# Nanobody mutations against NrdH-redoxin

Target, NrdH-redoxin from Chloroflexota: MARSFPVGRVDLSKEVVKLRKVKLYALSTCGWCRKTKRFLDANNVDYEYEYVDLLTGNDKVRALAEVEQYNPRKSFPTVVVQNGDTHVVIGYKESRLREVLGL

Starting nanobody, numbered sequentially: QVQLQESGGGLVQAGGSLRLSCAASGSIFRMGNMGWYRQAPGKQRELVAHSISEDNIKYADSVKGRFTISRDNAKNTVYLQMNSLKPEDTAVYYCNALLRLSEDYGRYYWGQGTQVTVSS

All structures here were modeled, and every effect on binding is a prediction drawn from them.

Mutant 1. L98T + R107Y changed the binder's CDR3, where Leu98 lay against target Leu27, and Arg107 touched target Arg73 and Ser75 and hydrogen-bonded to the Arg73 backbone. The mutant was likely a far poorer binder than the starting design. It had no reliable bound structure, and the blame could not be assigned to either mutation.

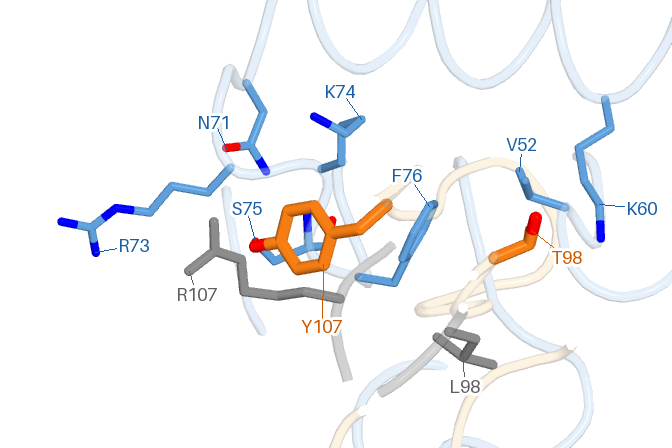
L98T + R107Y on the earlier design's pose near target Arg73, Ser75 and Phe76, with old side chains gray, new ones orange and target residues blue. Throughout, dashed lines are the polar contacts of just the one model drawn; the text goes by what most predictions agree on, which may be fewer bonds.

Mutant 2. R100E reversed the charge of a CDR3 residue that only grazed target Thr29 and Cys30. Predicted affinity fell steeply, and no convincing complex emerged. Such light contacts did not explain the loss, though a carboxylate may be unwelcome beside this target loop.

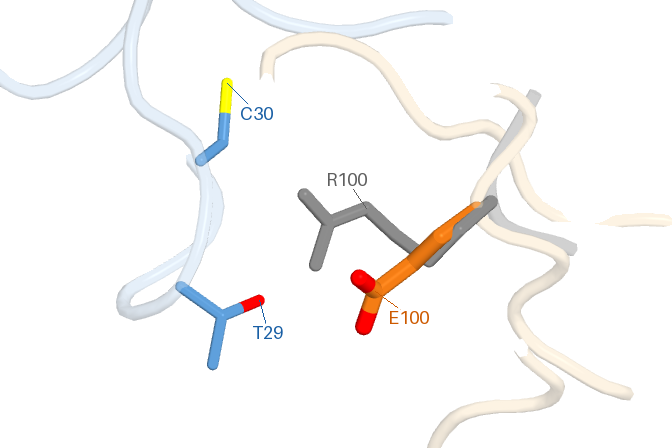
R100E beside target Thr29 and Cys30.

Mutant 3. N33D + I52L replaced CDR1 Asn33, which hydrogen-bonded to the backbone of target Asp53, and CDR2 Ile52, which rested on target Thr56. The binder was expected to bind much more tightly, and this became the running best. Asp33 formed a salt bridge with target Lys60, while Leu52 touched target Leu54 as well as Thr56. In CDR3, Glu103 and Asp104 gained backbone hydrogen bonds with target Gly31 and Trp32, respectively. Charge pairing and added nonpolar contact were both plausible contributors, but neither mutation was tested alone.

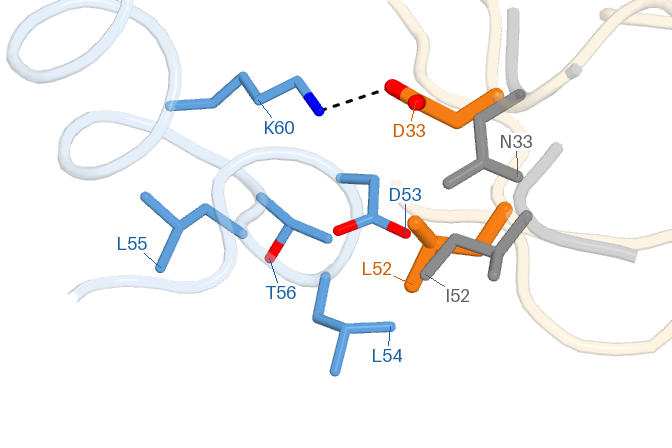
N33D + I52L with target Asp53, Leu54, Thr56 and Lys60.

Mutant 4. K58N shortened a CDR2 side chain that leaned on target Thr56. Computed binding was enhanced, and the mutation was carried forward. Asn58 hardly reached Thr56, so the contacts did not account for the gain. Removing a positive charge near a target surface bearing Lys60 may have helped.

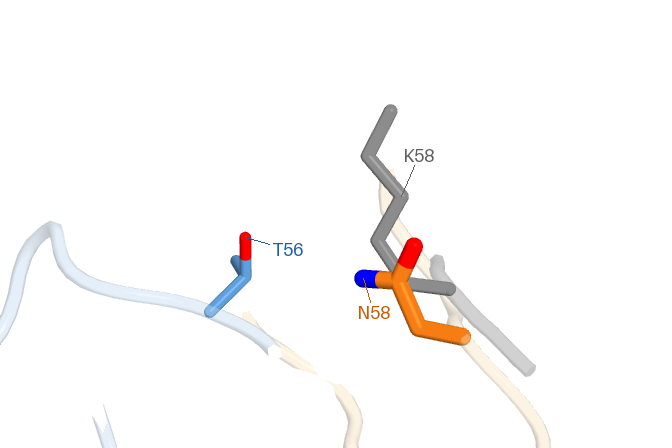
K58N next to target Thr56.

Mutant 5. D33Y + D104L removed acidic side chains from CDR1 and CDR3. Asp33 had paired with target Lys60, and Asp104 had contacted target Trp32 and bonded to its backbone. The pair badly hurt predicted binding and left no dependable pose. Tyrosine cannot form the salt bridge, a plausible cost, although D104L may also have contributed.

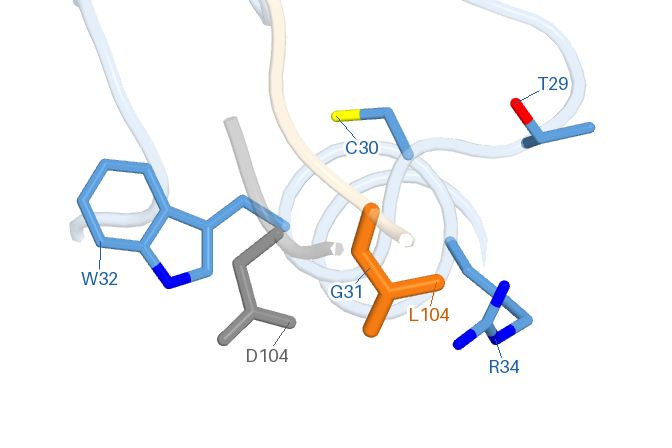
D104L on the earlier design's pose, near target Gly31, Trp32 and Arg34.

Mutant 6. Y105F + R107I altered CDR3 Tyr105, which sat against target Trp32 and Ser75, and Arg107, with its hydrogen bond to the target Arg73 backbone. This was likely a much weaker binder than the running best, and it could not be placed confidently on the target. Phenylalanine kept the ring, so the branched, nonpolar isoleucine seemed the likelier culprit.

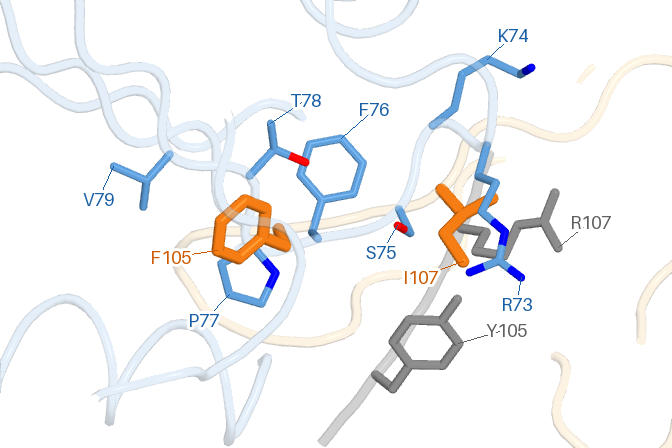
Y105F + R107I on the earlier design's pose, along target Arg73 to Val79.

Mutant 7. L52R + Y105G replaced CDR2 Leu52, in contact with target Leu54, and removed the CDR3 ring that lay on target Trp32 and Ser75. Modeled affinity dropped sharply. Arg52 still met Leu54, but Gly105 only brushed target Leu27 and Cys30. Binder Glu103, Asp104 and Gly106 lost their backbone bonds to target Gly31, Trp32 and Phe76, respectively, and new contacts from binder Tyr37 and Tyr108 did not compensate. The ring may have held CDR3 in register, though the effect of L52R was not separated.

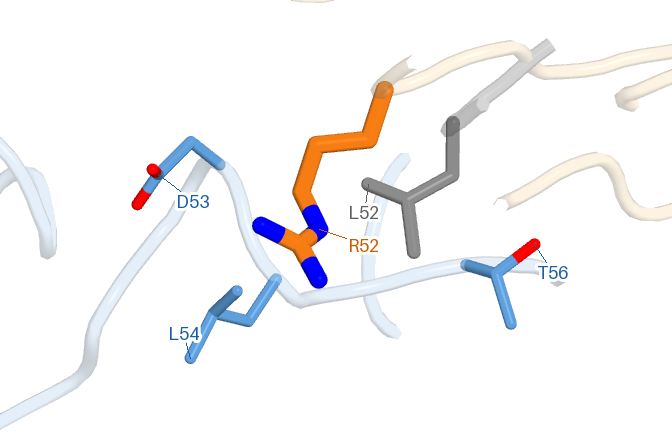
L52R near target Asp53, Leu54 and Thr56.

Mutant 8. E103L changed a CDR3 residue whose contact was a backbone hydrogen bond with target Gly31. The binder was expected to bind far less tightly, and no trustworthy complex was found. Leucine could in principle make the same bond, so the contacts offered no explanation. An indirect effect on loop shape was possible.

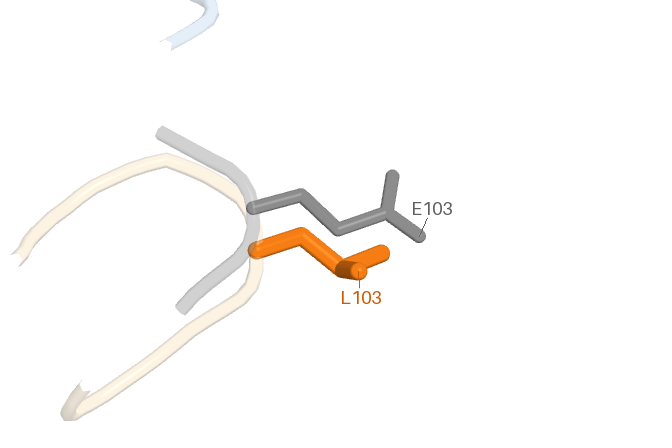
E103L, with no target residue close enough to be drawn.

Mutant 9. L52A + Y105L + G106V trimmed the CDR2 contact with target Leu54, replaced the CDR3 ring on target Trp32 and Ser75, and added a side chain to Gly106, whose backbone bonded to target Phe76. Predicted binding was greatly reduced, with no settled pose. Valine might have crowded the close backbone pairing, but either of the other mutations could also have been responsible.

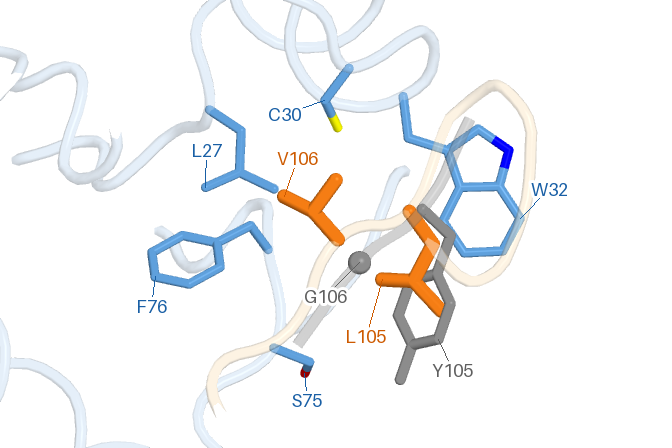
Y105L + G106V on the earlier design's pose, near target Trp32, Ser75 and Phe76.

Mutant 10. R107W alone replaced the CDR3 arginine that contacted target Arg73 and Ser75. It hurt computed binding severely. Trp107 kept the Ser75 contact but lost the hydrogen bond to the Arg73 backbone, and binder Tyr105 came away from Ser75. Framework Tyr37 and Trp110 gained contacts with target Val61 and Leu64, respectively, to no net benefit. This site seemed to prefer a flexible polar side chain to a bulky ring.

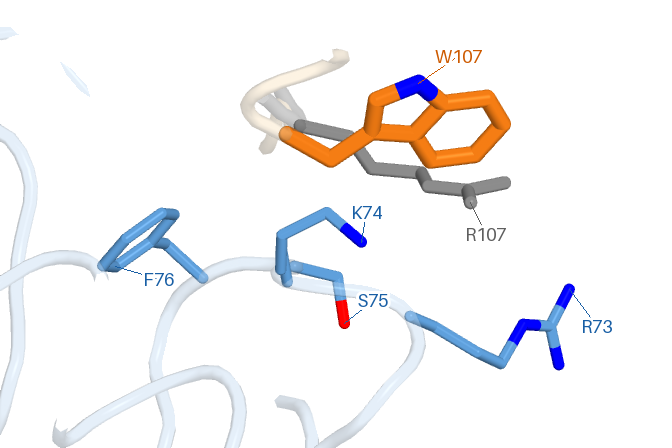
R107W beside target Arg73, Lys74, Ser75 and Phe76.

Mutant 11. L98Y enlarged the CDR3 residue that rested on target Leu27. The result was likely a far poorer binder than the running best. Tyr98 still touched Leu27, but the binder shifted: His50 lost contact with target Lys60, and Arg100 lost the hydrogen bonding it had by then established with target Thr29. The ring was probably too large for the space.

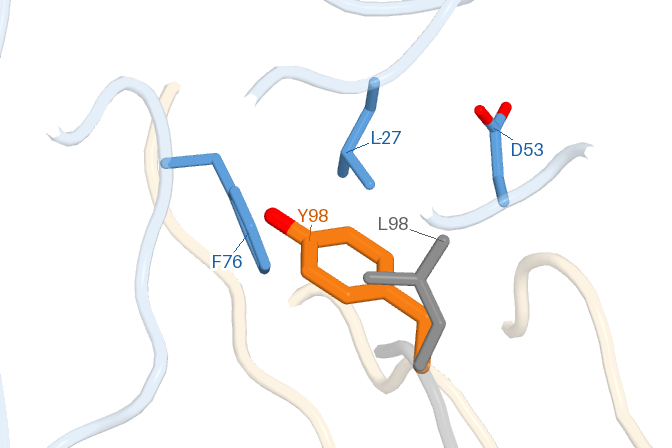
L98Y with target Leu27, Asp53 and Phe76.

Mutant 12. R30G removed a CDR1 side chain that only skimmed target Thr29. Predicted affinity slipped. Gly30 made no consistent contact, and binder Arg100 lost a hydrogen bond to Thr29. Arg30 may have supported the neighboring loop, or glycine may have loosened CDR1.

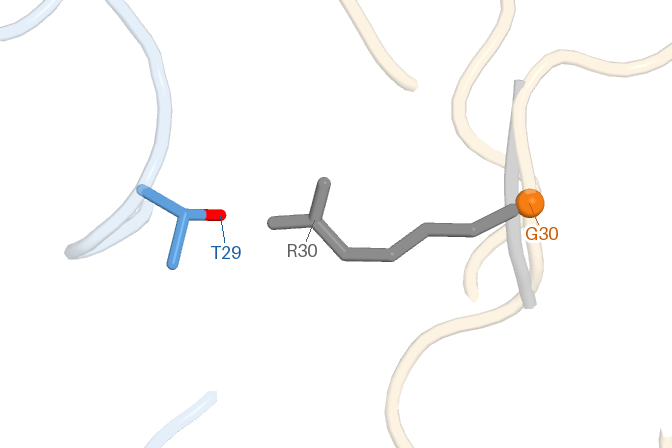
R30G near target Thr29.

Mutant 13. R100M + E103P + Y108S reworked CDR3. Arg100 had hydrogen-bonded to target Thr29, and Glu103 to the target Gly31 backbone. Tyr108 had touched target Val52, Lys60, Leu64 and Phe76, with hydrogen bonds to Lys60 and the Lys74 backbone. The binder was expected to bind more tightly, and this became the running best. Met100 settled against target Cys30, while Pro103 and Ser108 kept the backbone bonds. Binder Asp33 gained contact with target Asp53, and framework Tyr37 with target Val61 and Leu64. Binder Leu52, Tyr105 and Trp110 lost contact with target Leu54, Ser75 and Lys74, respectively. Proline may have stiffened the loop and the small serine may have let the framework approach, but no mutation could be credited individually.

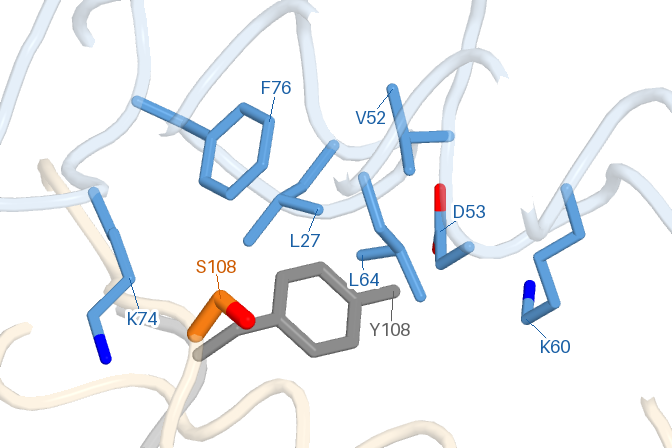
Y108S among target Val52, Lys60, Leu64, Lys74 and Phe76.

Mutant 14. Y105F + R107E changed CDR3 Tyr105, on target Trp32, and Arg107, which touched target Lys74 and Ser75 and bonded to the Arg73 backbone. Modeled binding was essentially unaltered, and the running best was kept. Phe105 remained on Trp32, suggesting that the hydroxyl was dispensable. Glu107 retained the Ser75 contact and formed a salt bridge with Arg73, which may have made up for the lost hydrogen bond.

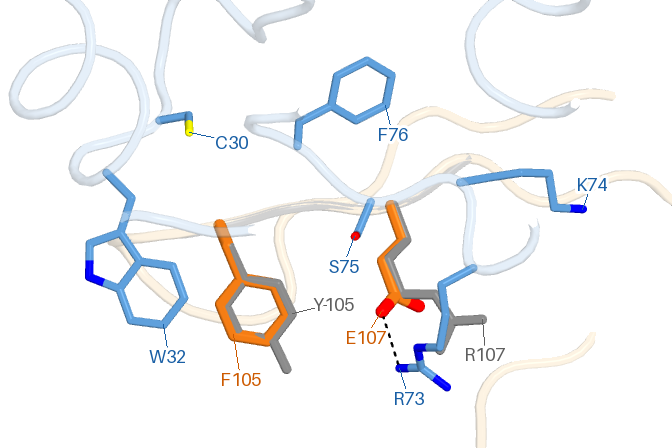
Y105F + R107E with target Trp32, Arg73 and Ser75.

Mutant 15. R30Y + R107M replaced the CDR1 arginine at the edge of target Thr29 and the CDR3 arginine along target Arg73 to Ser75. The pair greatly hurt predicted binding, and no credible pose remained. Methionine is flexible but lacks a charged tip to engage Arg73. That was one possible cause, although Arg30 had also been sensitive to replacement.

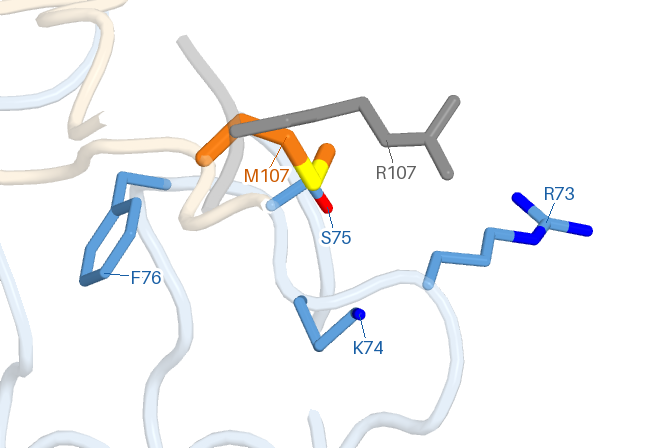
R107M on the earlier design's pose, beside target Arg73 to Phe76.

Mutant 16. R30A + L98M + S108E altered binder Arg30, near target Thr29; Leu98, now nestled among target Leu27, Val52, Asp53 and Phe76; and Ser108, backbone-bonded to target Lys74. This was likely a much poorer binder than the running best, with no reliable placement. Disturbed packing at 98 or a charge near nonpolar residues at 108 could have added to the cost of losing Arg30.

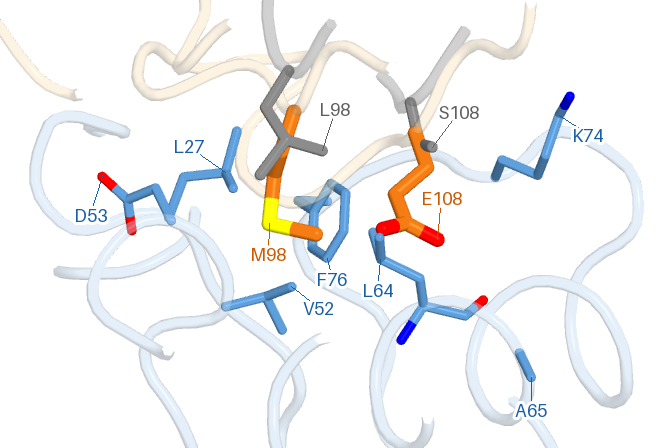
L98M + S108E on the earlier design's pose, near target Leu27, Val52, Leu64 and Phe76.

Mutant 17. P103V + Y105L + S108N changed the CDR3 residues that bonded to the backbones of target Gly31 and Lys74, along with the ring on target Trp32. Computed affinity fell heavily, and the bound structure was uncertain. Every mutant lacking an aromatic residue at 105 had fared badly, though always alongside other mutations.

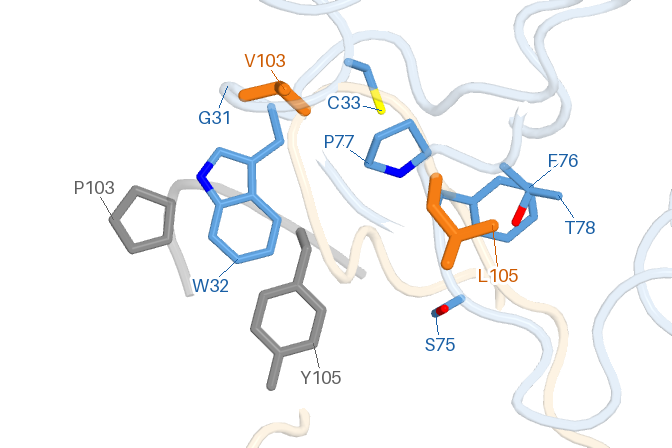
P103V + Y105L on the earlier design's pose, near target Gly31, Trp32 and Phe76.

Mutant 13 was the best design overall, carrying N33D + I52L + K58N + R100M + E103P + Y108S. It had a confidently modeled interface and was predicted to bind far better than the starting nanobody.

Final sequence: QVQLQESGGGLVQAGGSLRLSCAASGSIFRMGDMGWYRQAPGKQRELVAHSLSEDNINYADSVKGRFTISRDNAKNTVYLQMNSLKPEDTAVYYCNALLMLSPDYGRSYWGQGTQVTVSS

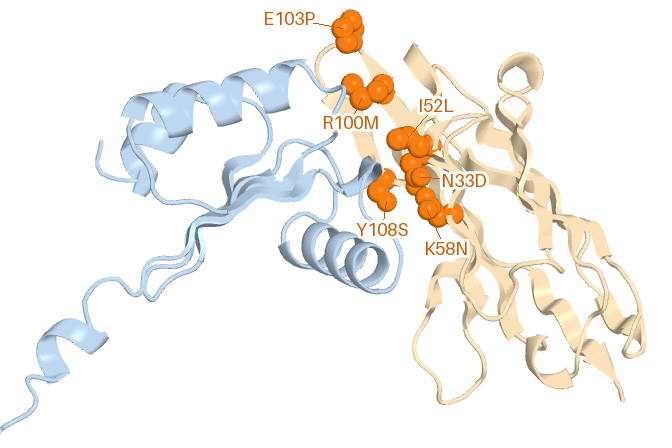
The final complex, with the target pale blue, the binder pale orange and side chains that differ from the start as orange spheres.

The predictions favored a CDR3 that paired its backbone with the target's: binder 103 and 104 with Gly31 and Trp32, Gly106 with Phe76, and 108 with Lys74. The preferred side chains were leucine at 98 against target Leu27, Val52 and Phe76, an aromatic ring at 105 on target Trp32, and a long charged residue at 107, arginine or glutamate, engaging target Arg73. Met100, Pro103 and Ser108 were favored as a set.

Outside CDR3, the models favored Asp33, introduced together with Leu52, opposite target Lys60, as well as asparagine over lysine at 58 and keeping Arg30. Binder Leu47 and His50 covered target Thr56 and Lys60, and Tyr37 and Trp110 met the nonpolar helix face at target Val61 and Leu64, though these positions were never varied.

The clearest substitutions to avoid, each predicted to weaken binding on its own, were tyrosine at 98, glutamate at 100, leucine at 103, tryptophan at 107 and glycine at 30. Losing the acid at 33 or 104, the ring at 105 or the glycine at 106 also looked risky, but that evidence came only from combined mutations.